# Reshaping a nanobody against a bacterial SH3 domain

A tyrosine sits on a strand of this target, with an aspartate two positions to either side: an aromatic ring to pack against, flanked by negative charges. The target is an SH3 domain-containing protein from Leptotrichia sp. OH3620_COT-345, possibly just one domain of it, and the binder is a nanobody. Every structure and binding outcome here is a computer prediction, not a measurement.

Target: MLKVGKIYVVSYKDGYIDVRNQADSTSQISENLLNGTQIMKYSQEGDRCYVKFPLKSGGALSKDIGYIHKSQLKK

Starting nanobody: QVQLQESGGGLVQAGGSLRLSCAASGTTLSSYSTGWYRQAPGKEREFVATILSYGSTLYADSVKGRFTISRDNAKNTVYLQMNSLKPEDTAVYYCAVRDDLYEEIKYWGQGTQVTVSS

Folding the sequences together gives this model.
Amino acid sequence: MLKVGKIYVVSYKDGYIDVRNQADSTSQISENLLNGTQIMKYSQEGDRCYVKFPLKSGGALSKDIGYIHKSQLKK
Amino acid sequence: QVQLQESGGGLVQAGGSLRLSCAASGTTLSSYSTGWYRQAPGKEREFVATILSYGSTLYADSVKGRFTISRDNAKNTVYLQMNSLKPEDTAVYYCAVRDDLYEEIKYWGQGTQVTVSS
């Protein structure tokens, strides 16, 4: 069962961020999200946030967990 | 030493089109994400569009459907085709090269002015 997630907003100086498929900046990019995109954060380990994010088709959240650095999100 | 040279800016009437070019020397653009940012007087620089190293594209909502980014690897040049231009597109447009491993912009161009008159 998934924990209750909290909404965070993508905010980074480059105007967008990469969502990684592992908690490792060298891992595969699962998606690119524009600033202002809302994501669902479920947990955090160190500086890495475990999130679900909106799919490019819109509306639905991803089925798999993605990883975003905490500095790239704001409440 | 890396240089990014933008060109193709100018004055155009609303509804018109311009094509911006960003020619790079000292680096190979196909190894990076390359994009466009713009800054209007008194405003913060904002993201416009990027072409990712693996070829996918990403656009700010304000330009989707009007602007198209592309890359010519043989010419080491990235283009921004701007159609249906509006006065609110008036800005200095900057080319930027991003290192996706470090998730930061490494190089900026000098900028090219785009002015859209009503």
């Amino acid at each position: 069962m998934l924990k209750v997630g909290k909404i965070y907003v993508v905010s980074y100086k480059d105007g967008y961020i990469d969502v990684r498929n592992q908690a490792d900046s060298t891992s595969q990019i699962s998606e690119n999200l524009l600033n202002g995109t809302q994501i669902m954060k479920y947990s955090q380990e160190g500086d890495r946030c475990y999130v679900k994010f909106p799919l490019k088709s819109g509306g639905a959240l991803s089925k798999d967990i993605g990883y975003i650095h905490k500095s790239q999100l704001k409440k | 030493q890396v240089q990014l040279q933008e060109s193709g800016g100018g004055l155009v009437q609303a509804g018109g089109s311009l094509r911006l070019s960003c020619a790079a020397s000292g680096t190979t653009l196909s190894s990076y994400s390359t994009g466009w940012y713009r800054q209007a007087p008194g405003k913060e620089r904002e993201f416009v569009a990027t072409i990712l190293s693996y070829g996918s594209t990403l656009y700010a909502d304000s330009v989707k459907g009007r602007f198209t980014i592309s890359r010519d690897n043989a010419k080491n040049t990235v283009y921004l085709q701007m159609n249906s231009l509006k006065p609110e597109d008036t800005a200095v447009y900057y080319c930027a090269v991003r290192d996706d491993l470090y998730e930061e912009i490494k190089y900026w161009g000098q900028g090219t002015q785009v002015t859209v008159s009503s």

Numbering runs sequentially along each chain, without an antibody scheme. The tyrosine is target Tyr16, flanked by Asp14 and Asp18. At the start, binder Phe47 in the framework and Thr50, Leu52 and Leu58 in CDR2 gather around it, while binder Arg98 in CDR3 pairs with both aspartates.

Each trial alters the working design, the best nanobody so far, and is compared with it. Residues belong to the binder unless marked as the target's.

## 1. What does L58F/D100N do?

Prediction: binding is greatly reduced. Leu58 rests against target Tyr16 and Leu34, while Asp100 in CDR3 makes a backbone hydrogen bond to target Arg20 and lies near the like charge of target Asp18. Asparagine removes that charge, but phenylalanine may crowd the leucine's site. The variant has no reliable bound structure, so neither effect can be checked.

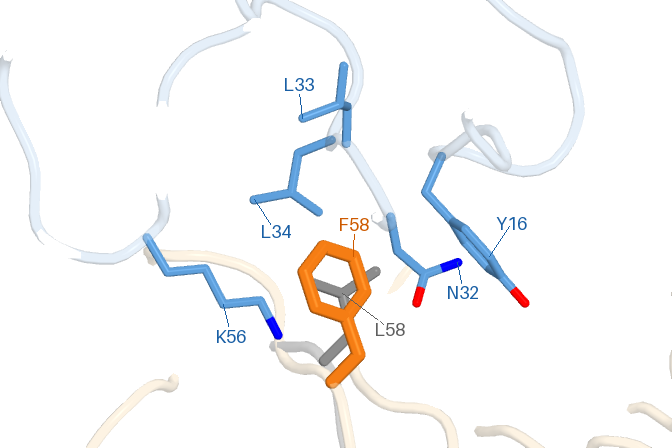
L58F near target Tyr16, Asn32 and Leu34, with the old side chain gray, the new one orange and target residues blue. Here and below, any dashes link polar atoms that lie close in one sampled model; the text follows the consensus of the predictions, so the two can differ.

## 2. How does S33G/E103D fare?

Prediction: binding is reduced. Glu103 in CDR3 forms a salt bridge with target Arg20 and a hydrogen bond with target Gln72. The shorter aspartate loses both here, yet stays near negatively charged target Asp18. In CDR1, glycine gives up Ser33's faint contact with target Tyr16. The starting nanobody remains the working design.

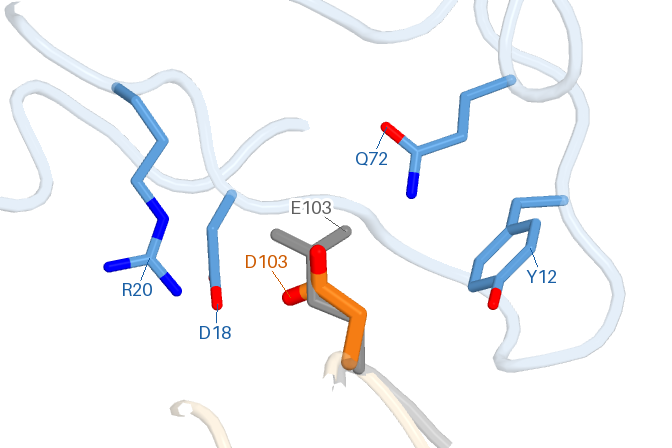
E103D with target Tyr12, Asp18, Arg20 and Gln72.

## 3. What about L52N/E103D?

Prediction: binding is improved, and both changes enter the working design. Asn52 gives up the leucine's packing on target Tyr16 and only grazes target Asn32. Asp103 again lacks the salt bridge, but now keeps the bond to target Gln72 and packs against target Tyr12.

Elsewhere, Glu104 gains a salt bridge to target Lys13 and Thr57 a backbone hydrogen bond to target Lys56, though Tyr54 loses its bond to target Asn32. The gain may come from the nanobody settling differently. E103D's effect appears to depend on its partner.

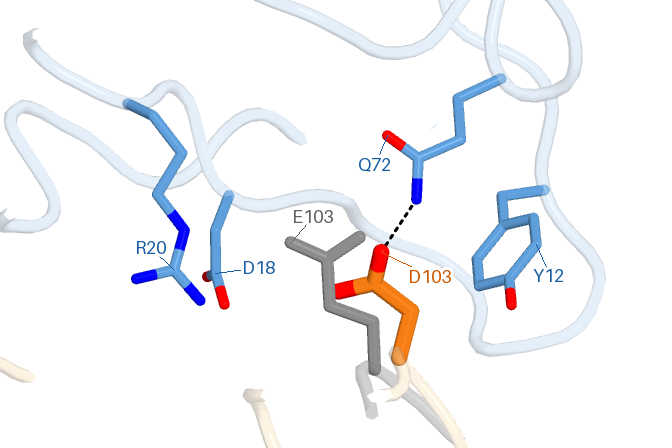
E103D beside target Tyr12, Asp18, Arg20 and Gln72.

## 4. What follows from R98G/D100E?

Prediction: binding drops sharply, and no dependable complex emerges. Arg98 forms salt bridges with target Asp14 and Asp18 and lies against target Tyr16. Glycine can do none of this, and Glu100 keeps a negative charge in the same acidic neighbourhood. Losing the arginine is the likelier cause, though it is not tested alone.

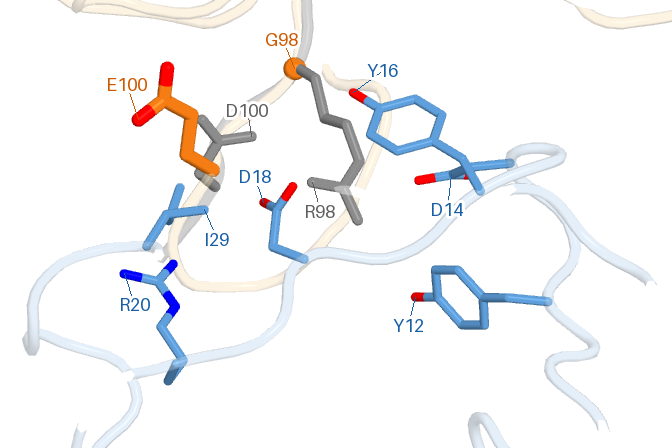
R98G/D100E laid onto the earlier design's pose, with target Asp14, Tyr16, Asp18 and Arg20.

## 5. Where does Y59F/R98L lead?

Prediction: binding is much reduced, again without a credible pose. Tyr59 in CDR2 only brushes target Leu34, so its hydroxyl seems a small loss. Leucine at 98 could supply a nonpolar surface for target Tyr16, but has no charge for the two aspartates. Packing alone is probably not enough there.

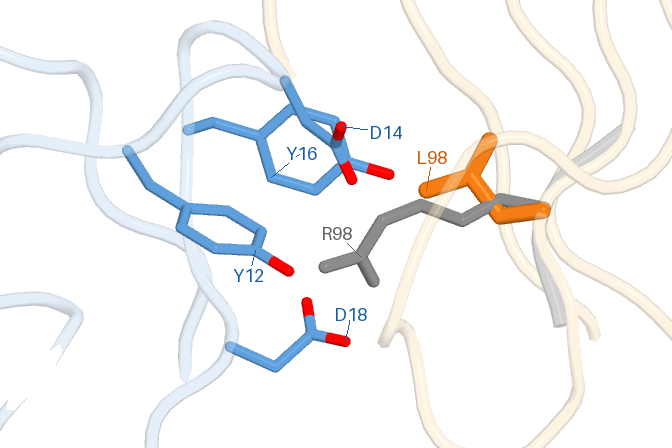
R98L laid onto the earlier design's pose, among target Tyr12, Asp14, Tyr16 and Asp18.

## 6. How does L58F/I105V compare?

Prediction: a large reduction in binding, with no trustworthy structure to inspect. In the working design, Leu58 fits against target Tyr16, Asn32 and Leu34, and Ile105 in CDR3 touches target Asp14. Valine trims just one carbon. L58F has now fared badly with two different partners, which suggests that a rigid ring does not suit this site.

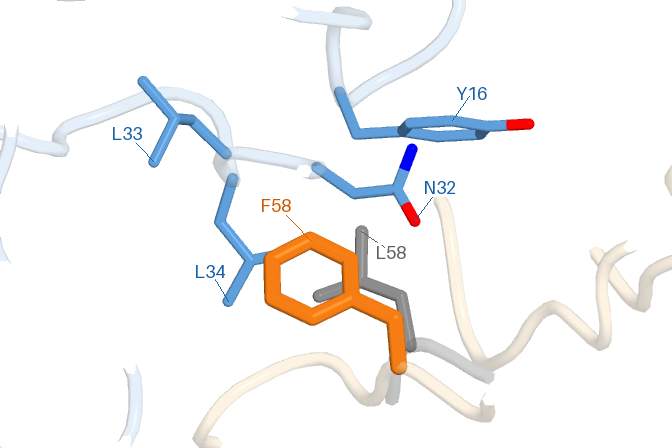
L58F with target Tyr16, Asn32, Leu33 and Leu34.

## 7. What is the effect of N52A/L101P?

Prediction: binding is reduced. Alanine at 52 skims target Asn32 much as asparagine does. Proline at 101 loses the leucine's packing on target Thr26, and its constrained backbone may reshape CDR3. New hydrogen bonds from Ser33 to target Asp18 and from Thr50 to target Tyr16 are not enough to compensate.

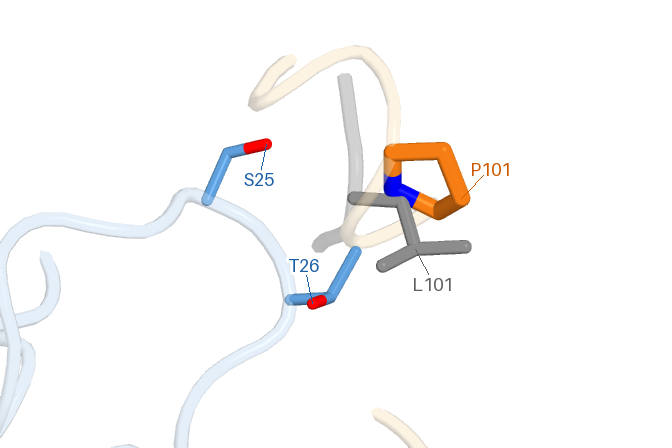
L101P next to target Ser25 and Thr26.

## 8. What happens with Y59F/L101W?

Prediction: binding is essentially unchanged, so neither change is kept. Phe59 stays at the margin, near target Leu34. Trp101 keeps the packing on target Thr26 and adds a backbone hydrogen bond to target Ser25. The Ser33 and Thr50 bonds reappear, but Asp103 loses its packing on target Tyr12 and its bond to target Gln72.

Since Y59F is tolerated here, R98L becomes the stronger suspect in trial 5.

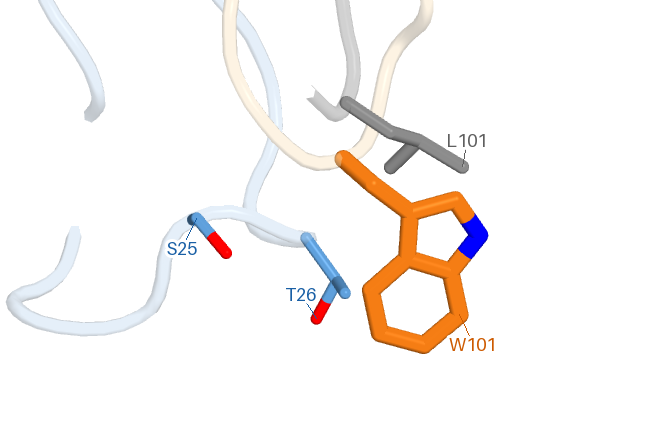
L101W next to target Ser25 and Thr26.

## 9. What does Y54R/L101S bring?

Prediction: binding improves, and this becomes the working design. In CDR2, Tyr54 hardly reaches target Ile29, whereas the long, flexible arginine packs against target Ser30. Ser101 trades packing on target Thr26 for a backbone hydrogen bond to target Ser25, so a bulky side chain seems unnecessary.

Asn52 now packs on target Ile29, Ser33 and Thr50 make their hydrogen bonds, and Asp100 is no longer close to target Asp18. Neither change can take sole credit.

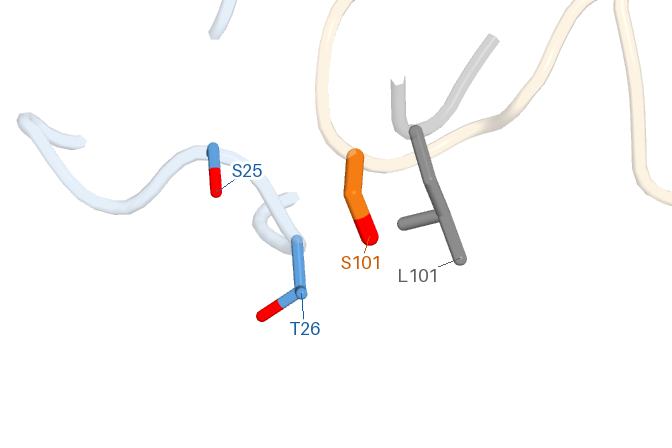
L101S next to target Ser25 and Thr26.

## 10. How does T50M/D103L turn out?

Prediction: binding is strongly reduced. Thr50 both packs on target Tyr16 and hydrogen-bonds to it; methionine keeps the packing and reaches target Asn32, but loses the bond. Asp103 has a salt bridge to target Arg20 in the working design, which leucine cannot make. Ser33 also loses its bond to target Asp18, and Asn52 and Arg54 switch contacts, hinting that the larger methionine displaces CDR2.

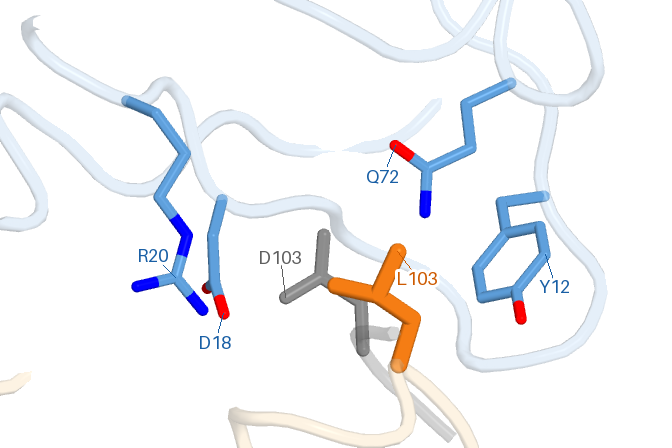
D103L with target Tyr12, Asp18, Arg20 and Gln72.

## 11. And D103L/I105N?

Prediction: binding stays about the same, and the working design stands. Leu103 gives up the salt bridge and a backbone bond to target Tyr12, packing on target His69 instead. Asn105 keeps the isoleucine's contact with target Asp14 and adds backbone and side-chain hydrogen bonds to it, as suits an amide beside an acid.

The salt bridge at 103 is therefore dispensable in this setting. Either Asn105 makes up for it, or T50M accounts for much of the loss in trial 10.

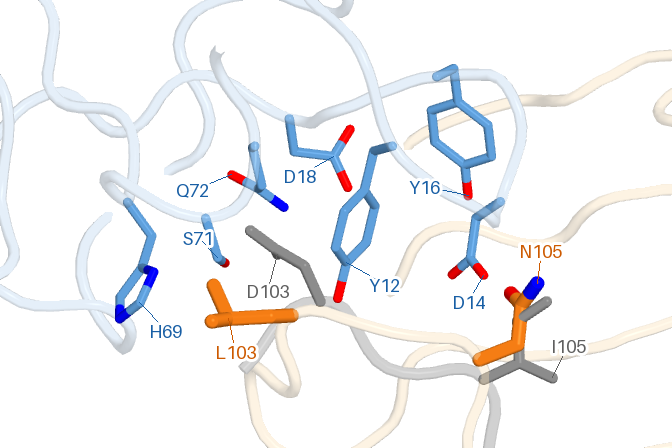
D103L/I105N with target Tyr12, Asp14, Asp18 and His69.

## 12. What comes of S56Y/D100Q?

Prediction: no appreciable difference in binding, and the pair is left behind. In CDR2, Tyr56 replaces the serine's hydrogen bond to target Glu31 with packing and keeps the backbone bond to target Asn32. Gln100, like the aspartate, makes only glancing contact with target Arg20, Ser25 and Thr26. Arg54 slips off target Ser30 at no evident net cost.

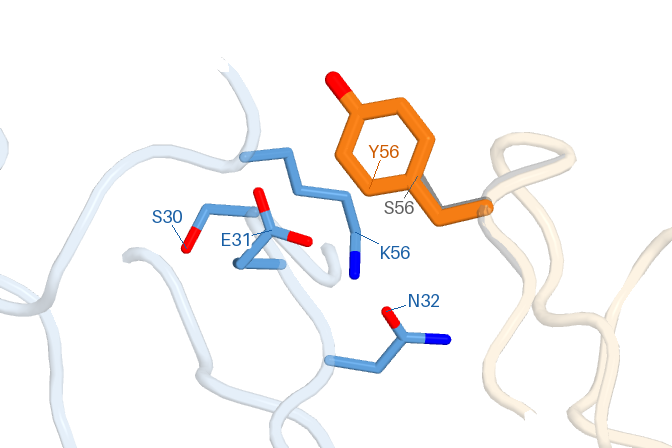
S56Y with target Ser30, Glu31, Asn32 and Lys56.

## 13. What does L58I/D100E do?

Prediction: binding falls steeply. Isoleucine, which branches closer to the backbone than leucine, still touches target Asn32, Leu33 and Leu34 but loses target Tyr16. Glu100 gains a backbone bond to target Arg20, while Ser33, Asn52 and Arg54 lose their contacts with target Asp18, Ile29 and Ser30, respectively. Leucine's exact shape may matter, although D100E could share the blame.

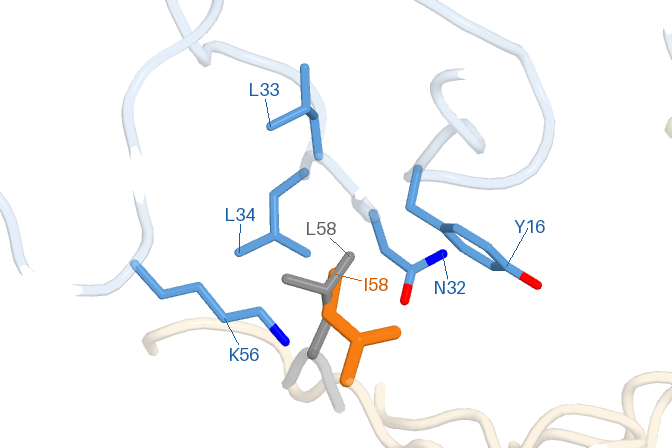
L58I with target Tyr16, Asn32, Leu33 and Leu34.

## 14. How does S101H/E104W fare?

Prediction: binding is greatly reduced. His101 retains the backbone bond to target Ser25 and adds packing on target Thr26, much like the tolerated tryptophan in trial 8. That points toward position 104 in CDR3, where glutamate hydrogen-bonds to target Tyr12 and pairs with target Lys13. The uncharged Trp104 does neither and scarcely meets the surface. The same Ser33, Asn52 and Arg54 contacts disappear.

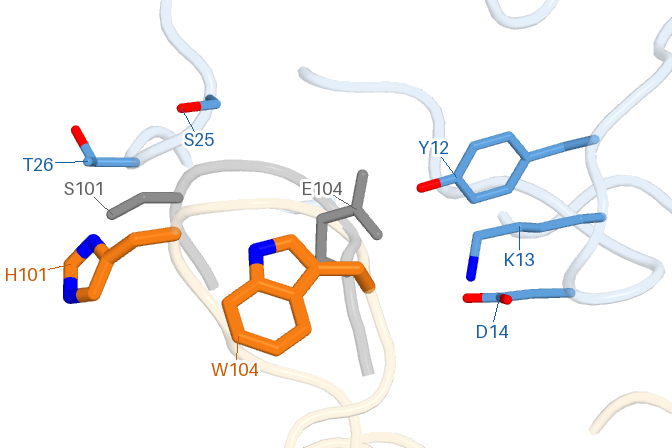
S101H/E104W with target Tyr12, Lys13, Asp14, Ser25 and Thr26.

## 15. What about N52L/S53M?

Prediction: a major reduction in binding. Restoring leucine at 52 does not restore its original contact with target Tyr16; it packs on target Asn32, leaving the asparagine's place against target Ile29. Met53 loses the serine's light touch on that isoleucine. The Ser33 and Thr50 hydrogen bonds vanish and Asp100 returns to the vicinity of target Asp18, so added bulk in CDR2 may disturb the wider fit.

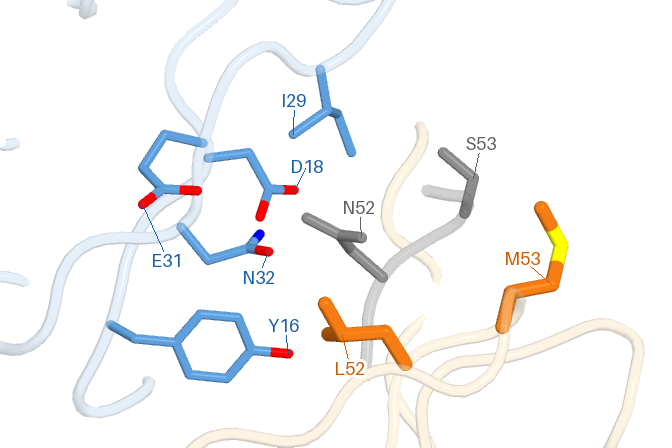
N52L/S53M with target Tyr16, Asp18, Ile29 and Asn32.

## 16. What is the effect of Y32R/D100Y?

Prediction: binding is improved, and both changes are carried forward. Position 32 in CDR1 has no lasting target contact as either tyrosine or arginine. Tyr100 turns a glancing contact into a backbone hydrogen bond with target Arg20.

Both changes make the binder more positive, which may suit the acidic site. However, Glu100 makes the same bond in trial 13, and neutral Gln100 brings no gain in trial 12, so the contacts do not fully explain this result.

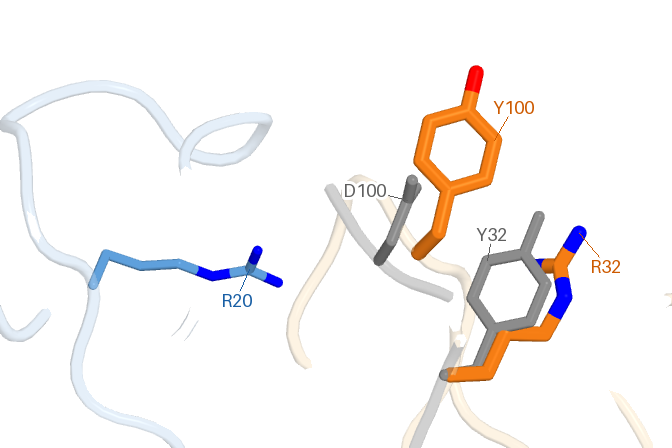
Y32R/D100Y with target Arg20.

## 17. Where does R98N/E104I lead?

Prediction: binding is severely reduced, and no convincing complex forms. Asparagine is shorter than Arg98 and cannot replace its salt bridges to target Asp14 and Asp18. Isoleucine offers neither Glu104's charge for target Lys13 nor its hydrogen bond to target Tyr12. Either loss could be enough.

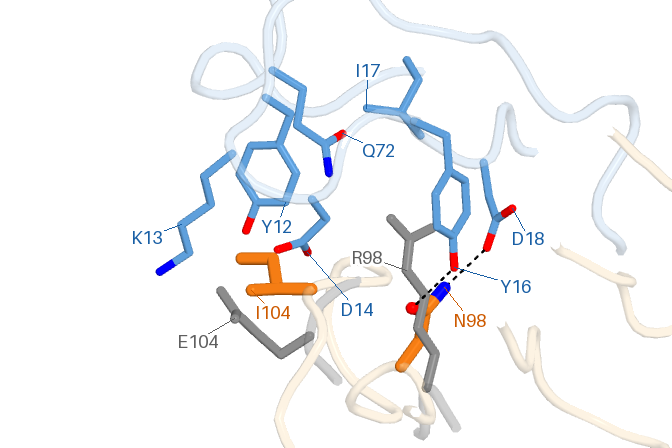
R98N/E104I with target Tyr12, Lys13, Asp14, Tyr16 and Asp18.

## What this target wants from a binder

The best design comes from trial 16 and carries Y32R/L52N/Y54R/D100Y/L101S/E103D. Its predicted binding is far better than the starting nanobody's, with moderate confidence in the modelled interface.

Final nanobody: QVQLQESGGGLVQAGGSLRLSCAASGTTLSSRSTGWYRQAPGKEREFVATINSRGSTLYADSVKGRFTISRDNAKNTVYLQMNSLKPEDTAVYYCAVRDYSYDEIKYWGQGTQVTVSS

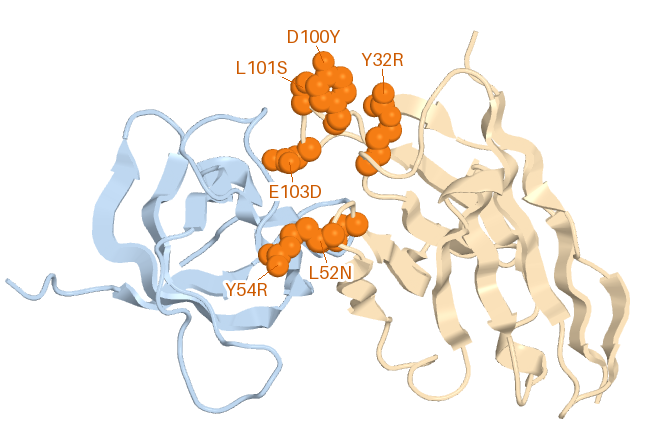
The whole final complex, with the target pale blue, the binder pale orange and side chains that differ from the start shown as orange spheres.

Because every change comes in a pair, the preferences are inferences. The predictions favor a long, positive side chain at 98, spanning target Asp14 and Asp18, and an acidic one at 104, facing target Tyr12 and Lys13. Around target Tyr16 they favor leucine at 58 and a small hydrogen-bonding threonine at 50. Ser33 bonds to target Asp18, while the unvaried framework residues Tyr37 and Phe47 cover target Asp14, Tyr16 and Leu34.

Toward the edges, the favored combination is asparagine at 52, arginine at 54, tyrosine at 100 and serine at 101, the last two binding through their backbones. Aspartate at 103 pairs with target Arg20, though positions 56, 59, 103 and 105 all tolerate alternatives in some combinations.

The predictions argue against removing the charge at 98 or 104, putting a ring or an early branch at 58, adding bulk at 50 or at 52 and 53 together, and placing proline at 101.